Designing a minibinder for a bacterial transglutaminase-like domain-containing protein

Target, a transglutaminase-like domain-containing protein: MKTYLEYAETLKTEGSDVIEIAKKIQAYINKNLVSEVYHPCSILESRFTPGEIAFALKMRSCGAVTNIASEMLRHIGYKVKKVHGTTPASPDHAWIKVEDSNKKWVSLDLSQEEMTDLKSHVEIADCAEWEEINDILLKTHLRFISESID

Starting binder: MTKKEAMIYQLTWVLKQMRDNRALLNFFVRHIDDPGVREIMKDVRDVVVGDADSEEGERRIEKGLSKLDEEQLKALIVLGKAHIFAFRMAQQ

Backbone model:
């Protein structure tokens, strides 16, 4: 079992508040991952970096954190959506929404140092758009191979 | 910031990732299916190549992109990111 999923299992308790669990996941991410790879296409990179690979490389990009955190929460029984959008400081950003015990979706950005409100986060797309990006990426790559660039 | 404003902000960032590569920008614009959108993006491309980093250049890019609706902006964000990724893969 992946190390971060074993840690996630230790967080599972009956009646636990998802916000308190998320704070512990955020602290775990802050301890174990480093912000050593900031790349203009970090969101695209994270789409090709499964959580296990991202964790092994200690990647702390918003996409990598989104993948790892969603795997951890899903592993312990939560419904999670990956979302994509913008903040004032980050025009290309990713985070999650998780369903709490009242069946309400709570937005969480666990790539931040501390738990904050997300009033300035603007969601552009959800998991369905991430799948659409994969299809477009493949088609564009094939065009790149087959066509001349001016 | 509204959703449309966020899309313009994100698409401006995407276009600026290509600002030093006129060939890549031309390739991206060529693959825009809608002729009306493609004509707008030709004008925006010319600003990106010439003046992407100045306050006035960013204003002109944003003004051009404001002519597009949310569906058009979303399609361009996806297409633009795909072109950046494909180009970077080809360099590796």
């Amino acid at each position: 079992m992946k190390t971060y999923l074993e840690y996630a299992e230790t967080l599972k308790t009956e009646g636990s508040d998802v916000i308190e669990i998320a704070k512990k996941i955020q602290a775990y991410i802050n301890k174990n991952l480093v912000s050593e790879v900031y790349h203009p296409c970090s969101i695209l990179e994270s789409r090709f970096t499964p959580g296990e690979i991202a964790f092994a490389l200690k990647m702390r990009s918003c996409g990598a954190v989104t993948n790892i955190a969603s795997e951890m929460l899903r592993h312990i029984g939560y419904k999670v959506k990956k979302v994509h959008g913008t903040t004032p400081a980050s025009p290309d950003h990713a985070w999650i929404k998780v369903e709490d015990s009242n069946k309400k979706w709570v937005s969480l950005d666990l790539s931040q140092e501390e738990m904050t409100d997300l009033k300035s986060h603007v969601e552009i797309a959800d998991c369905a758009e991430w799948e659409e990006i994969n299809d477009i990426l493949l088609k564009t790559h094939l065009r790149f191979i087959s066509e001349s660039i001016d | 910031m509204t959703k449309k404003e966020a899309m313009i902000y994100q698409l401006t960032w995407v276009l600026k990732q290509m600002r030093d590569n006129r060939a890549l920008l031309n390739f991206f614009v060529r693959h825009i299916d809608d002729p009306g959108v493609r004509e707008i993006m030709k004008d925006v491309r010319d600003v990106v190549v010439g003046d992407a980093d100045s306050e006035e250049g960013e204003r002109r890019i944003e003004k051009g992109l404001s002519k597009l609706d949310e569906e058009q902006l979303k399609a361009l964000i996806v297409l633009g990111k795909a072109h950046i990724f494909a180009f970077r893969m080809a360099q590796q």

Every structure and every change in binding described here comes from computation, not from measurement.

1. The binder's Q10, in helix 1, hydrogen bonds to the backbone of target G85 and P91 and rests against P91 and I124. What does Q10M do?

Prediction: The variant ranks lower than the starting design and cannot be placed confidently on the target. Methionine is about the size of glutamine but lacks its amide, so the backbone hydrogen bonds probably matter.

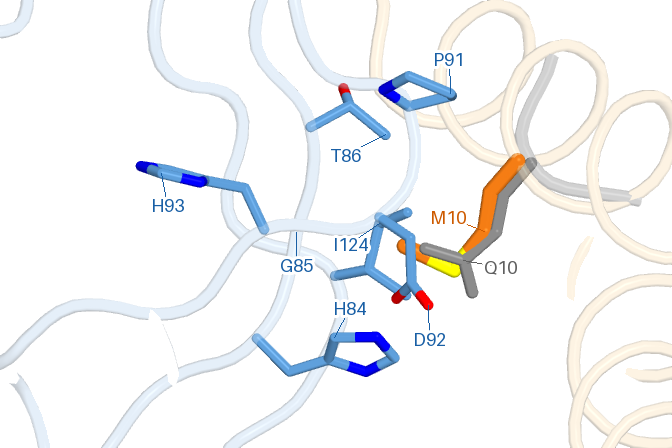
Q10M beside target G85, P91 and I124, with the old side chain gray, the new one orange and target residues blue. Throughout, dashed lines are the polar contacts of just the one model drawn; the text follows the consensus of the predictions, so the two can differ.

2. In binder helix 5, H83 lies against target T140. How does H83L fare?

Prediction: Predicted affinity is lower. L83 finds no lasting contact, and binder helix 2 suffers too: F27 leaves target R143, while R30 loses its salt bridge to target E147 and its hydrogen bond to the S148 backbone. Position 83 may help seat the neighboring helix.

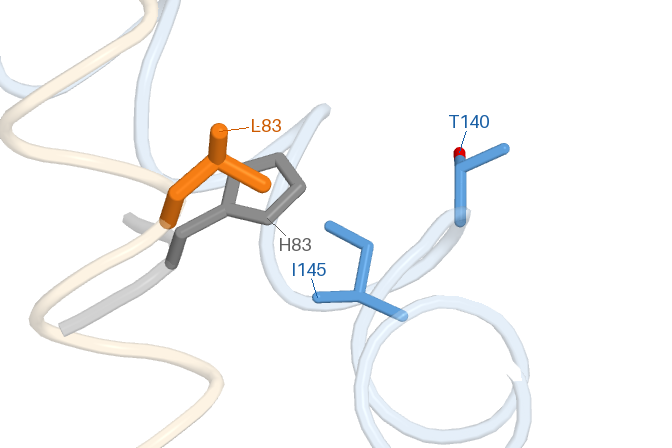
H83L with target T140 and I145.

3. Binder Y9, in helix 1, touches target T86, P88 and P91 and hydrogen bonds to the P88 backbone. What follows from Y9W?

Prediction: This is a better predicted binder, and it becomes the current lead. W9 lies against target T86, S90 and P91. The bond to P88 goes, as do some helix 5 contacts, so the broader ring presumably fits this target loop well enough to compensate.

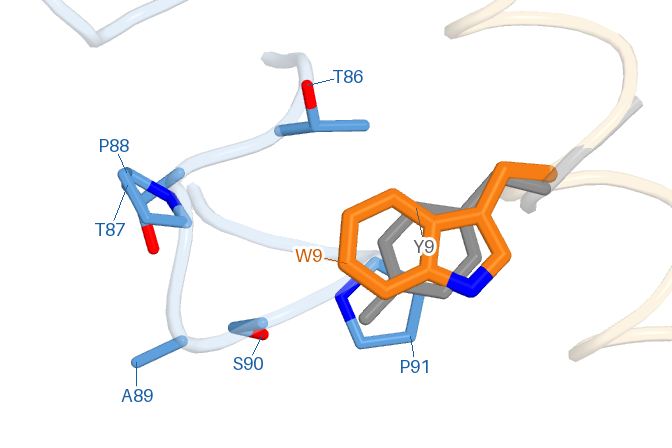
Y9W among target T86, P88, S90 and P91.

4. Binder F87, in helix 5, meets the ring of target F144. Does F87H change the ranking?

Prediction: It ranks about the same, and the substitution is not kept. H87 still meets target F144, suggesting that a smaller, more polar ring can serve here.

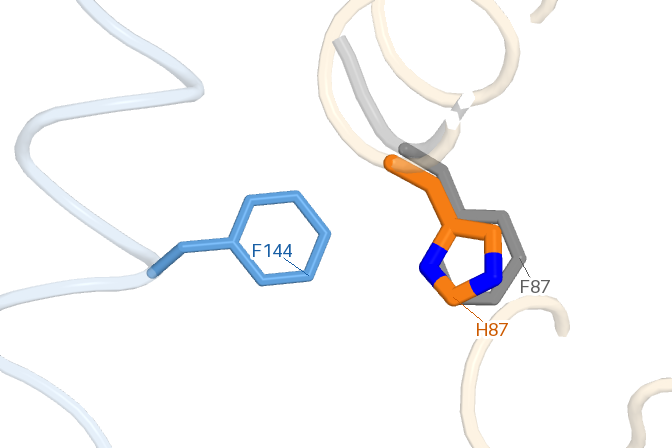
F87H next to target F144.

5. Binder K3 touches target I124 and hydrogen bonds to its backbone, while binder A6 sits against target T86, V122 and I124. Binder F85 contacts target E45, F48 and L137, and binder F87 contacts F144. What happens with K3V+A6V+F85V+F87Y?

Prediction: The variant ranks far lower than the current lead, with no reliable docking position. Valine might crowd position 6 or underfill position 85, but the four substitutions cannot be judged separately.

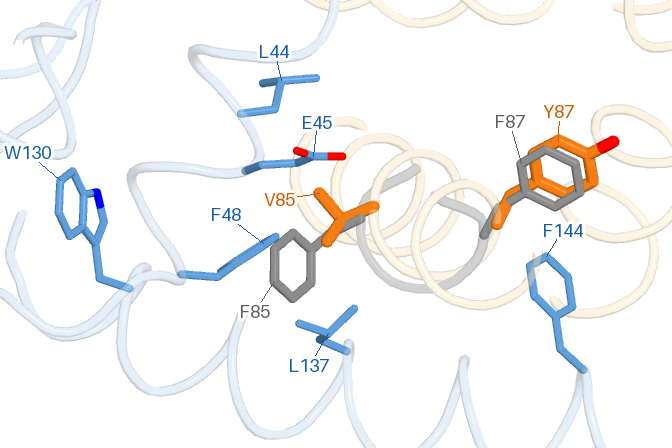
F85V and F87Y with target E45, F48, L137 and F144.

6. The binder's terminal M1 grazes target T86 and V122, and its W9 contacts T86, S90 and P91. In binder helix 5, K74 touches target A125 and H83 touches target T140. Where does M1R+W9R+K74F+H83S rank?

Prediction: It ranks lower. R1 remains peripheral, R9 touches target P91 and hydrogen bonds to the T87 and P88 backbone, F74 reaches target I124, A125 and E129, and S83 only brushes target T140. Losing the rings at 9 and 83 may outweigh the new contacts, though neither loss is isolated here.

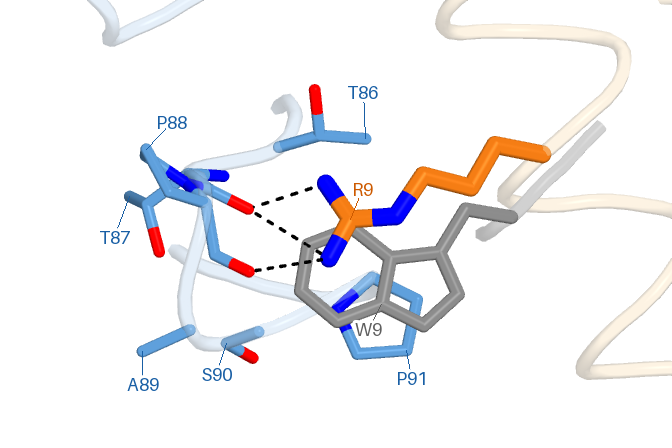
W9R alongside target T87, P88 and P91.

7. Binder H83 still rests on target T140. What is the effect of H83Q, which keeps the side chain polar?

Prediction: The result is a poorer predicted binder, so the current lead stands. Q83 retains target T140, and the binder even gains contacts with target D150 and L137. The contacts do not explain the decline.

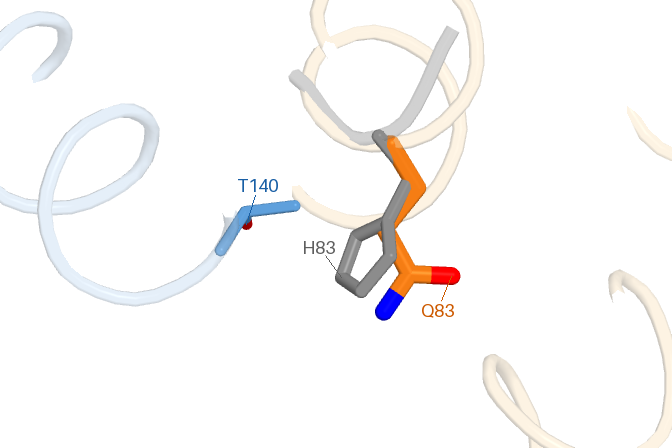
H83Q beside target T140.

8. The methyl group of binder A6, in helix 1, faces target T86, V122 and I124. What comes of A6W?

Prediction: Predicted affinity is far lower, and the modelled arrangement becomes uncertain. The helix probably lies too close to these target strands to admit a tryptophan.

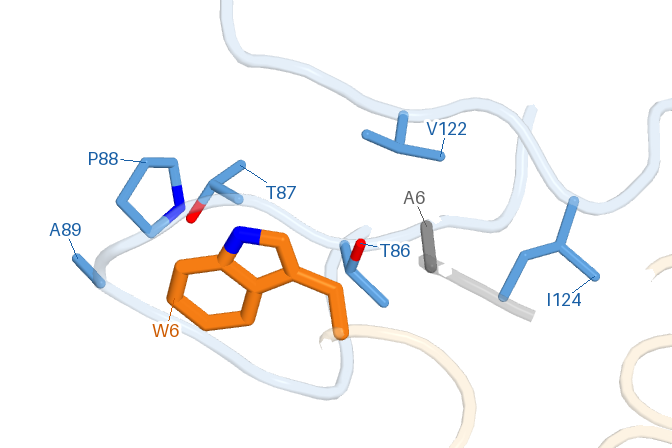
A6W with target T86, V122 and I124.

9. Binder K74 touches target A125. How does K74L compare with the current lead?

Prediction: It ranks higher, and K74L joins Y9W in the current lead. L74 touches the same target alanine. A nonpolar side chain plausibly suits that methyl group better than a charged one, although no new contact accounts for the gain.

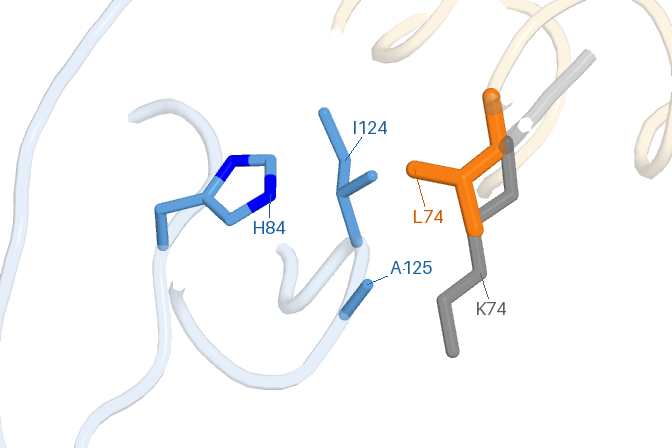
K74L near target I124 and A125.

10. Binder M1 skims target T86 and V122, and binder F27, in helix 2, contacts T140 and F144. In binder helix 5, V78 skims target I133 and I136, while F85 contacts target E45, F48, W130 and L137. What should we expect from M1K+F27I+V78F+F85I?

Prediction: This is a poorer predicted binder. K1 stays marginal, I27 keeps only target F144, F78 meets target E129, I133 and I136, and I85 meets target L44, F48 and L137. Binder Q10 also loses contacts with target H84 and D92, and binder L74 leaves A125. Added bulk at 78 may disturb the fit, or the rings at 27 and 85 may be missed.

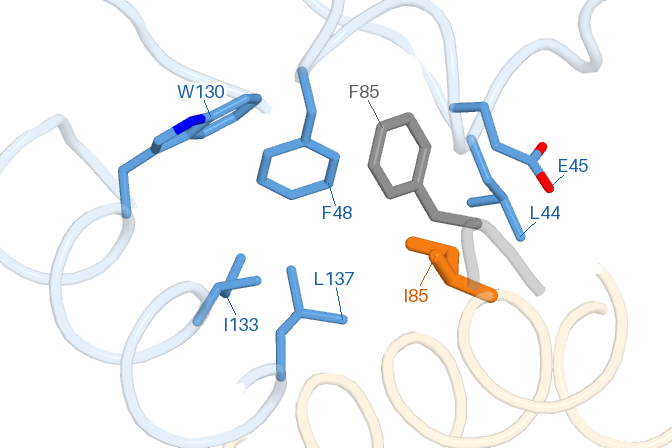
F85I among target L44, E45, F48 and L137.

11. Return to binder A6, set against target T86, V122 and I124. What does A6F, with its single ring, do?

Prediction: It ranks far lower, and no trustworthy complex emerges. Together with A6W, this suggests that the site has no room for an aromatic side chain, however hydrophobic its surroundings.

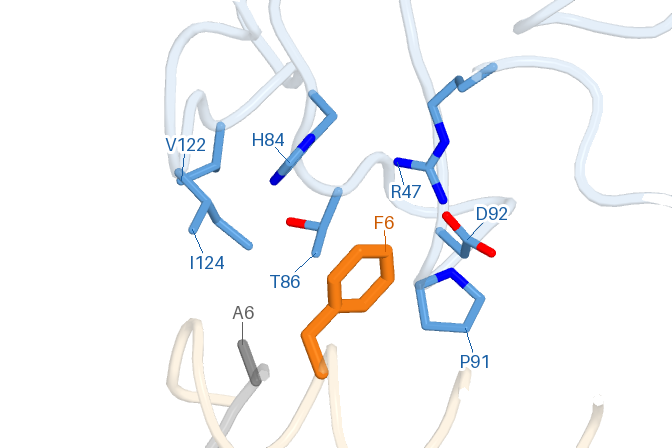
A6F with target T86, P91, V122 and I124.

12. Along binder helix 5, V78 lightly touches target I133 and I136, and H83 contacts target T140. Binder F87 and Q91 have no steady partner in the current lead. How does V78K+H83Q+F87H+Q91N fare?

Prediction: Predicted affinity is higher, and all four substitutions enter the current lead. K78 forms a salt bridge with target E132, and Q83 grazes target T140 and F144. H87 rests on target F144, and both H87 and N91 hydrogen bond to the target D150 backbone. These polar links probably help, but the credit belongs to the set: on an earlier lead, H83Q alone ranks lower and F87H alone ranks about level.

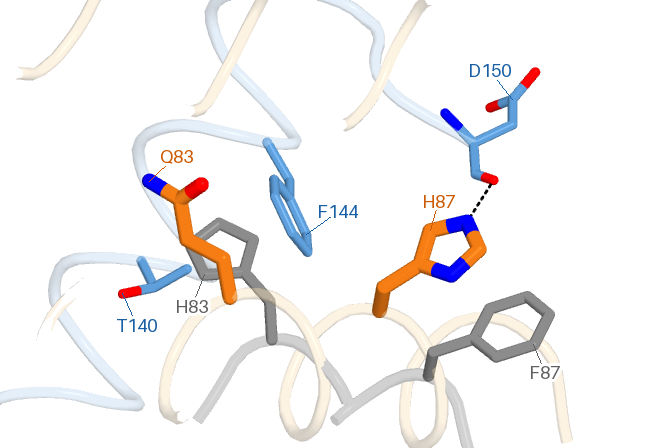
F87H and H83Q with target T140, F144 and D150.

13. In binder helix 1, A6 contacts target T86, V122 and I124, and W13 covers target P91 and D92. In helix 5, A86 meets target T140 and F144, and H87 engages target F144 and D150. What results from A6T+W13L+A86G+H87Y?

Prediction: The variant is a far poorer predicted binder, with no dependable placement. Crowding at 6, lost ring surface at 13, a helix loosened by glycine and a lost hydrogen bond at 87 are all possible causes.

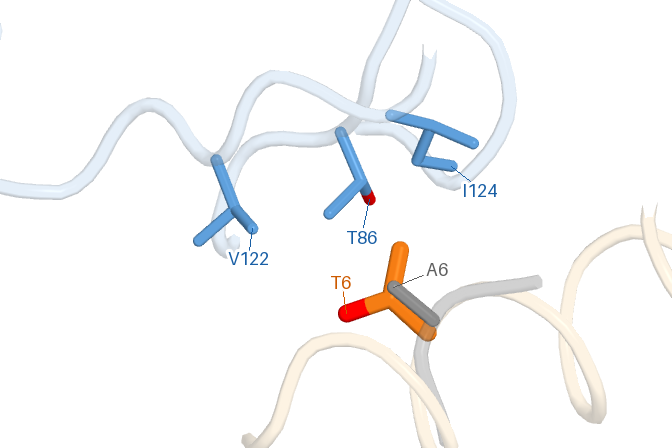
A6T facing target T86, V122 and I124.

14. Binder H31, in helix 2, leans on target R143 and hydrogen bonds to E147, while binder D69, in a loop, has no stable target contact. Binder K78 pairs with target E132, and binder Q83 grazes T140 and F144. Where does H31F+D69S+K78A+Q83T land?

Prediction: It ranks far lower. F31 touches target F144 instead, S69 stays free, A78 only skims target W130, I133, N134 and L137, and T83 brushes target H141 and I145. Binder Q10, L24 and F27 also lose contacts. Removing the partners of both target glutamates is a plausible cause, though unproven.

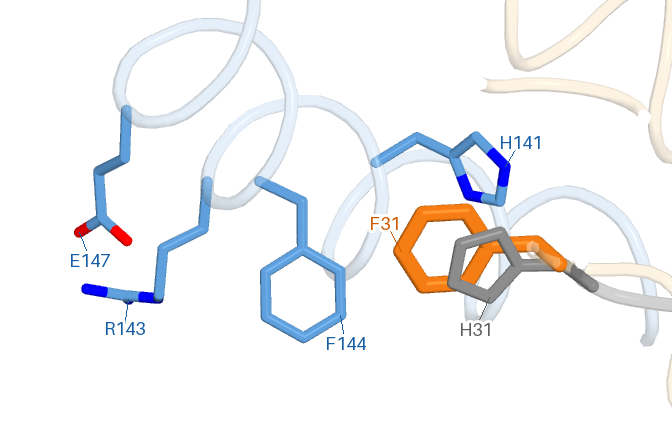
H31F near target R143, F144 and E147.

15. Binder K3 touches target I124, and binder W13 covers P91 and D92. Binder F27 lies against target R143, F144, E147 and I149, and binder H31 engages R143 and E147. What does K3R+W13Y+F27E+H31R do?

Prediction: Predicted affinity is lower, and the binder shifts on the target. R3 hydrogen bonds to the target I124 backbone and Y13 keeps target P91 and D92, but E27 and R31 hold nothing steadily. Binder L24 and R30 lose target F144 and E147, respectively, and binder K78 switches from target E132 to E129. The release of helix 2 seems the likeliest reason.

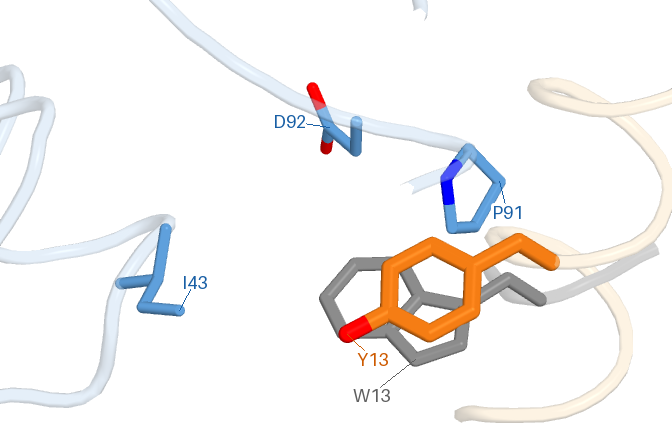
W13Y beside target P91 and D92.

The best design is variant 12, which carries Y9W+K74L+V78K+H83Q+F87H+Q91N and is a far better predicted binder than the start.

Final binder: MTKKEAMIWQLTWVLKQMRDNRALLNFFVRHIDDPGVREIMKDVRDVVVGDADSEEGERRIEKGLSKLDEEQLLALIKLGKAQIFAHRMANQ

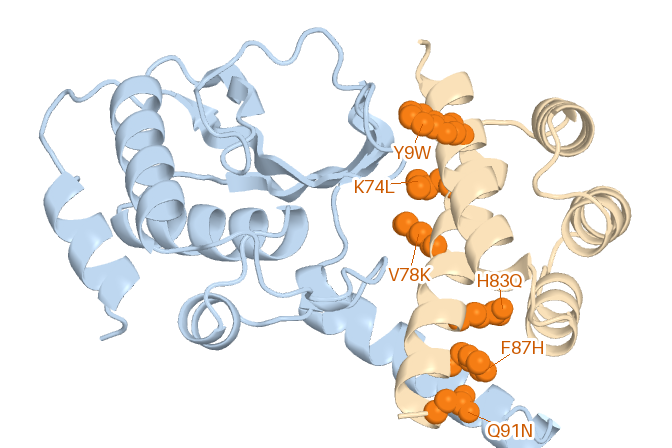
The whole final complex, with the target pale blue, the binder pale orange and side chains that differ from the start as orange spheres.

What, then, does this target want? On binder helix 1, the predictions favor alanine at 6 against the target strands, tryptophan at 9 over target T86, S90 and P91, and glutamine at 10, hydrogen bonding to target H84, G85, P91 and D92. On helix 5, they favor leucine over lysine at 74, beside target A125. Single substitutions support each of these choices.

Combined substitutions give less certain guidance. The predictions favor keeping binder W13 over target P91, binder F27 and H31 at target R143 and E147, binder F85 at target F48 and L137, and a small A86 against target T140 and F144. They also favor a polar set on helix 5, with K78 reaching target E132 and H87 and N91 reaching the target D150 backbone. They disfavor bulk at binder position 6, loss of the amide at 10, leucine or glutamine at 83 as a lone change, and combinations that strip helix 2 of its contacts.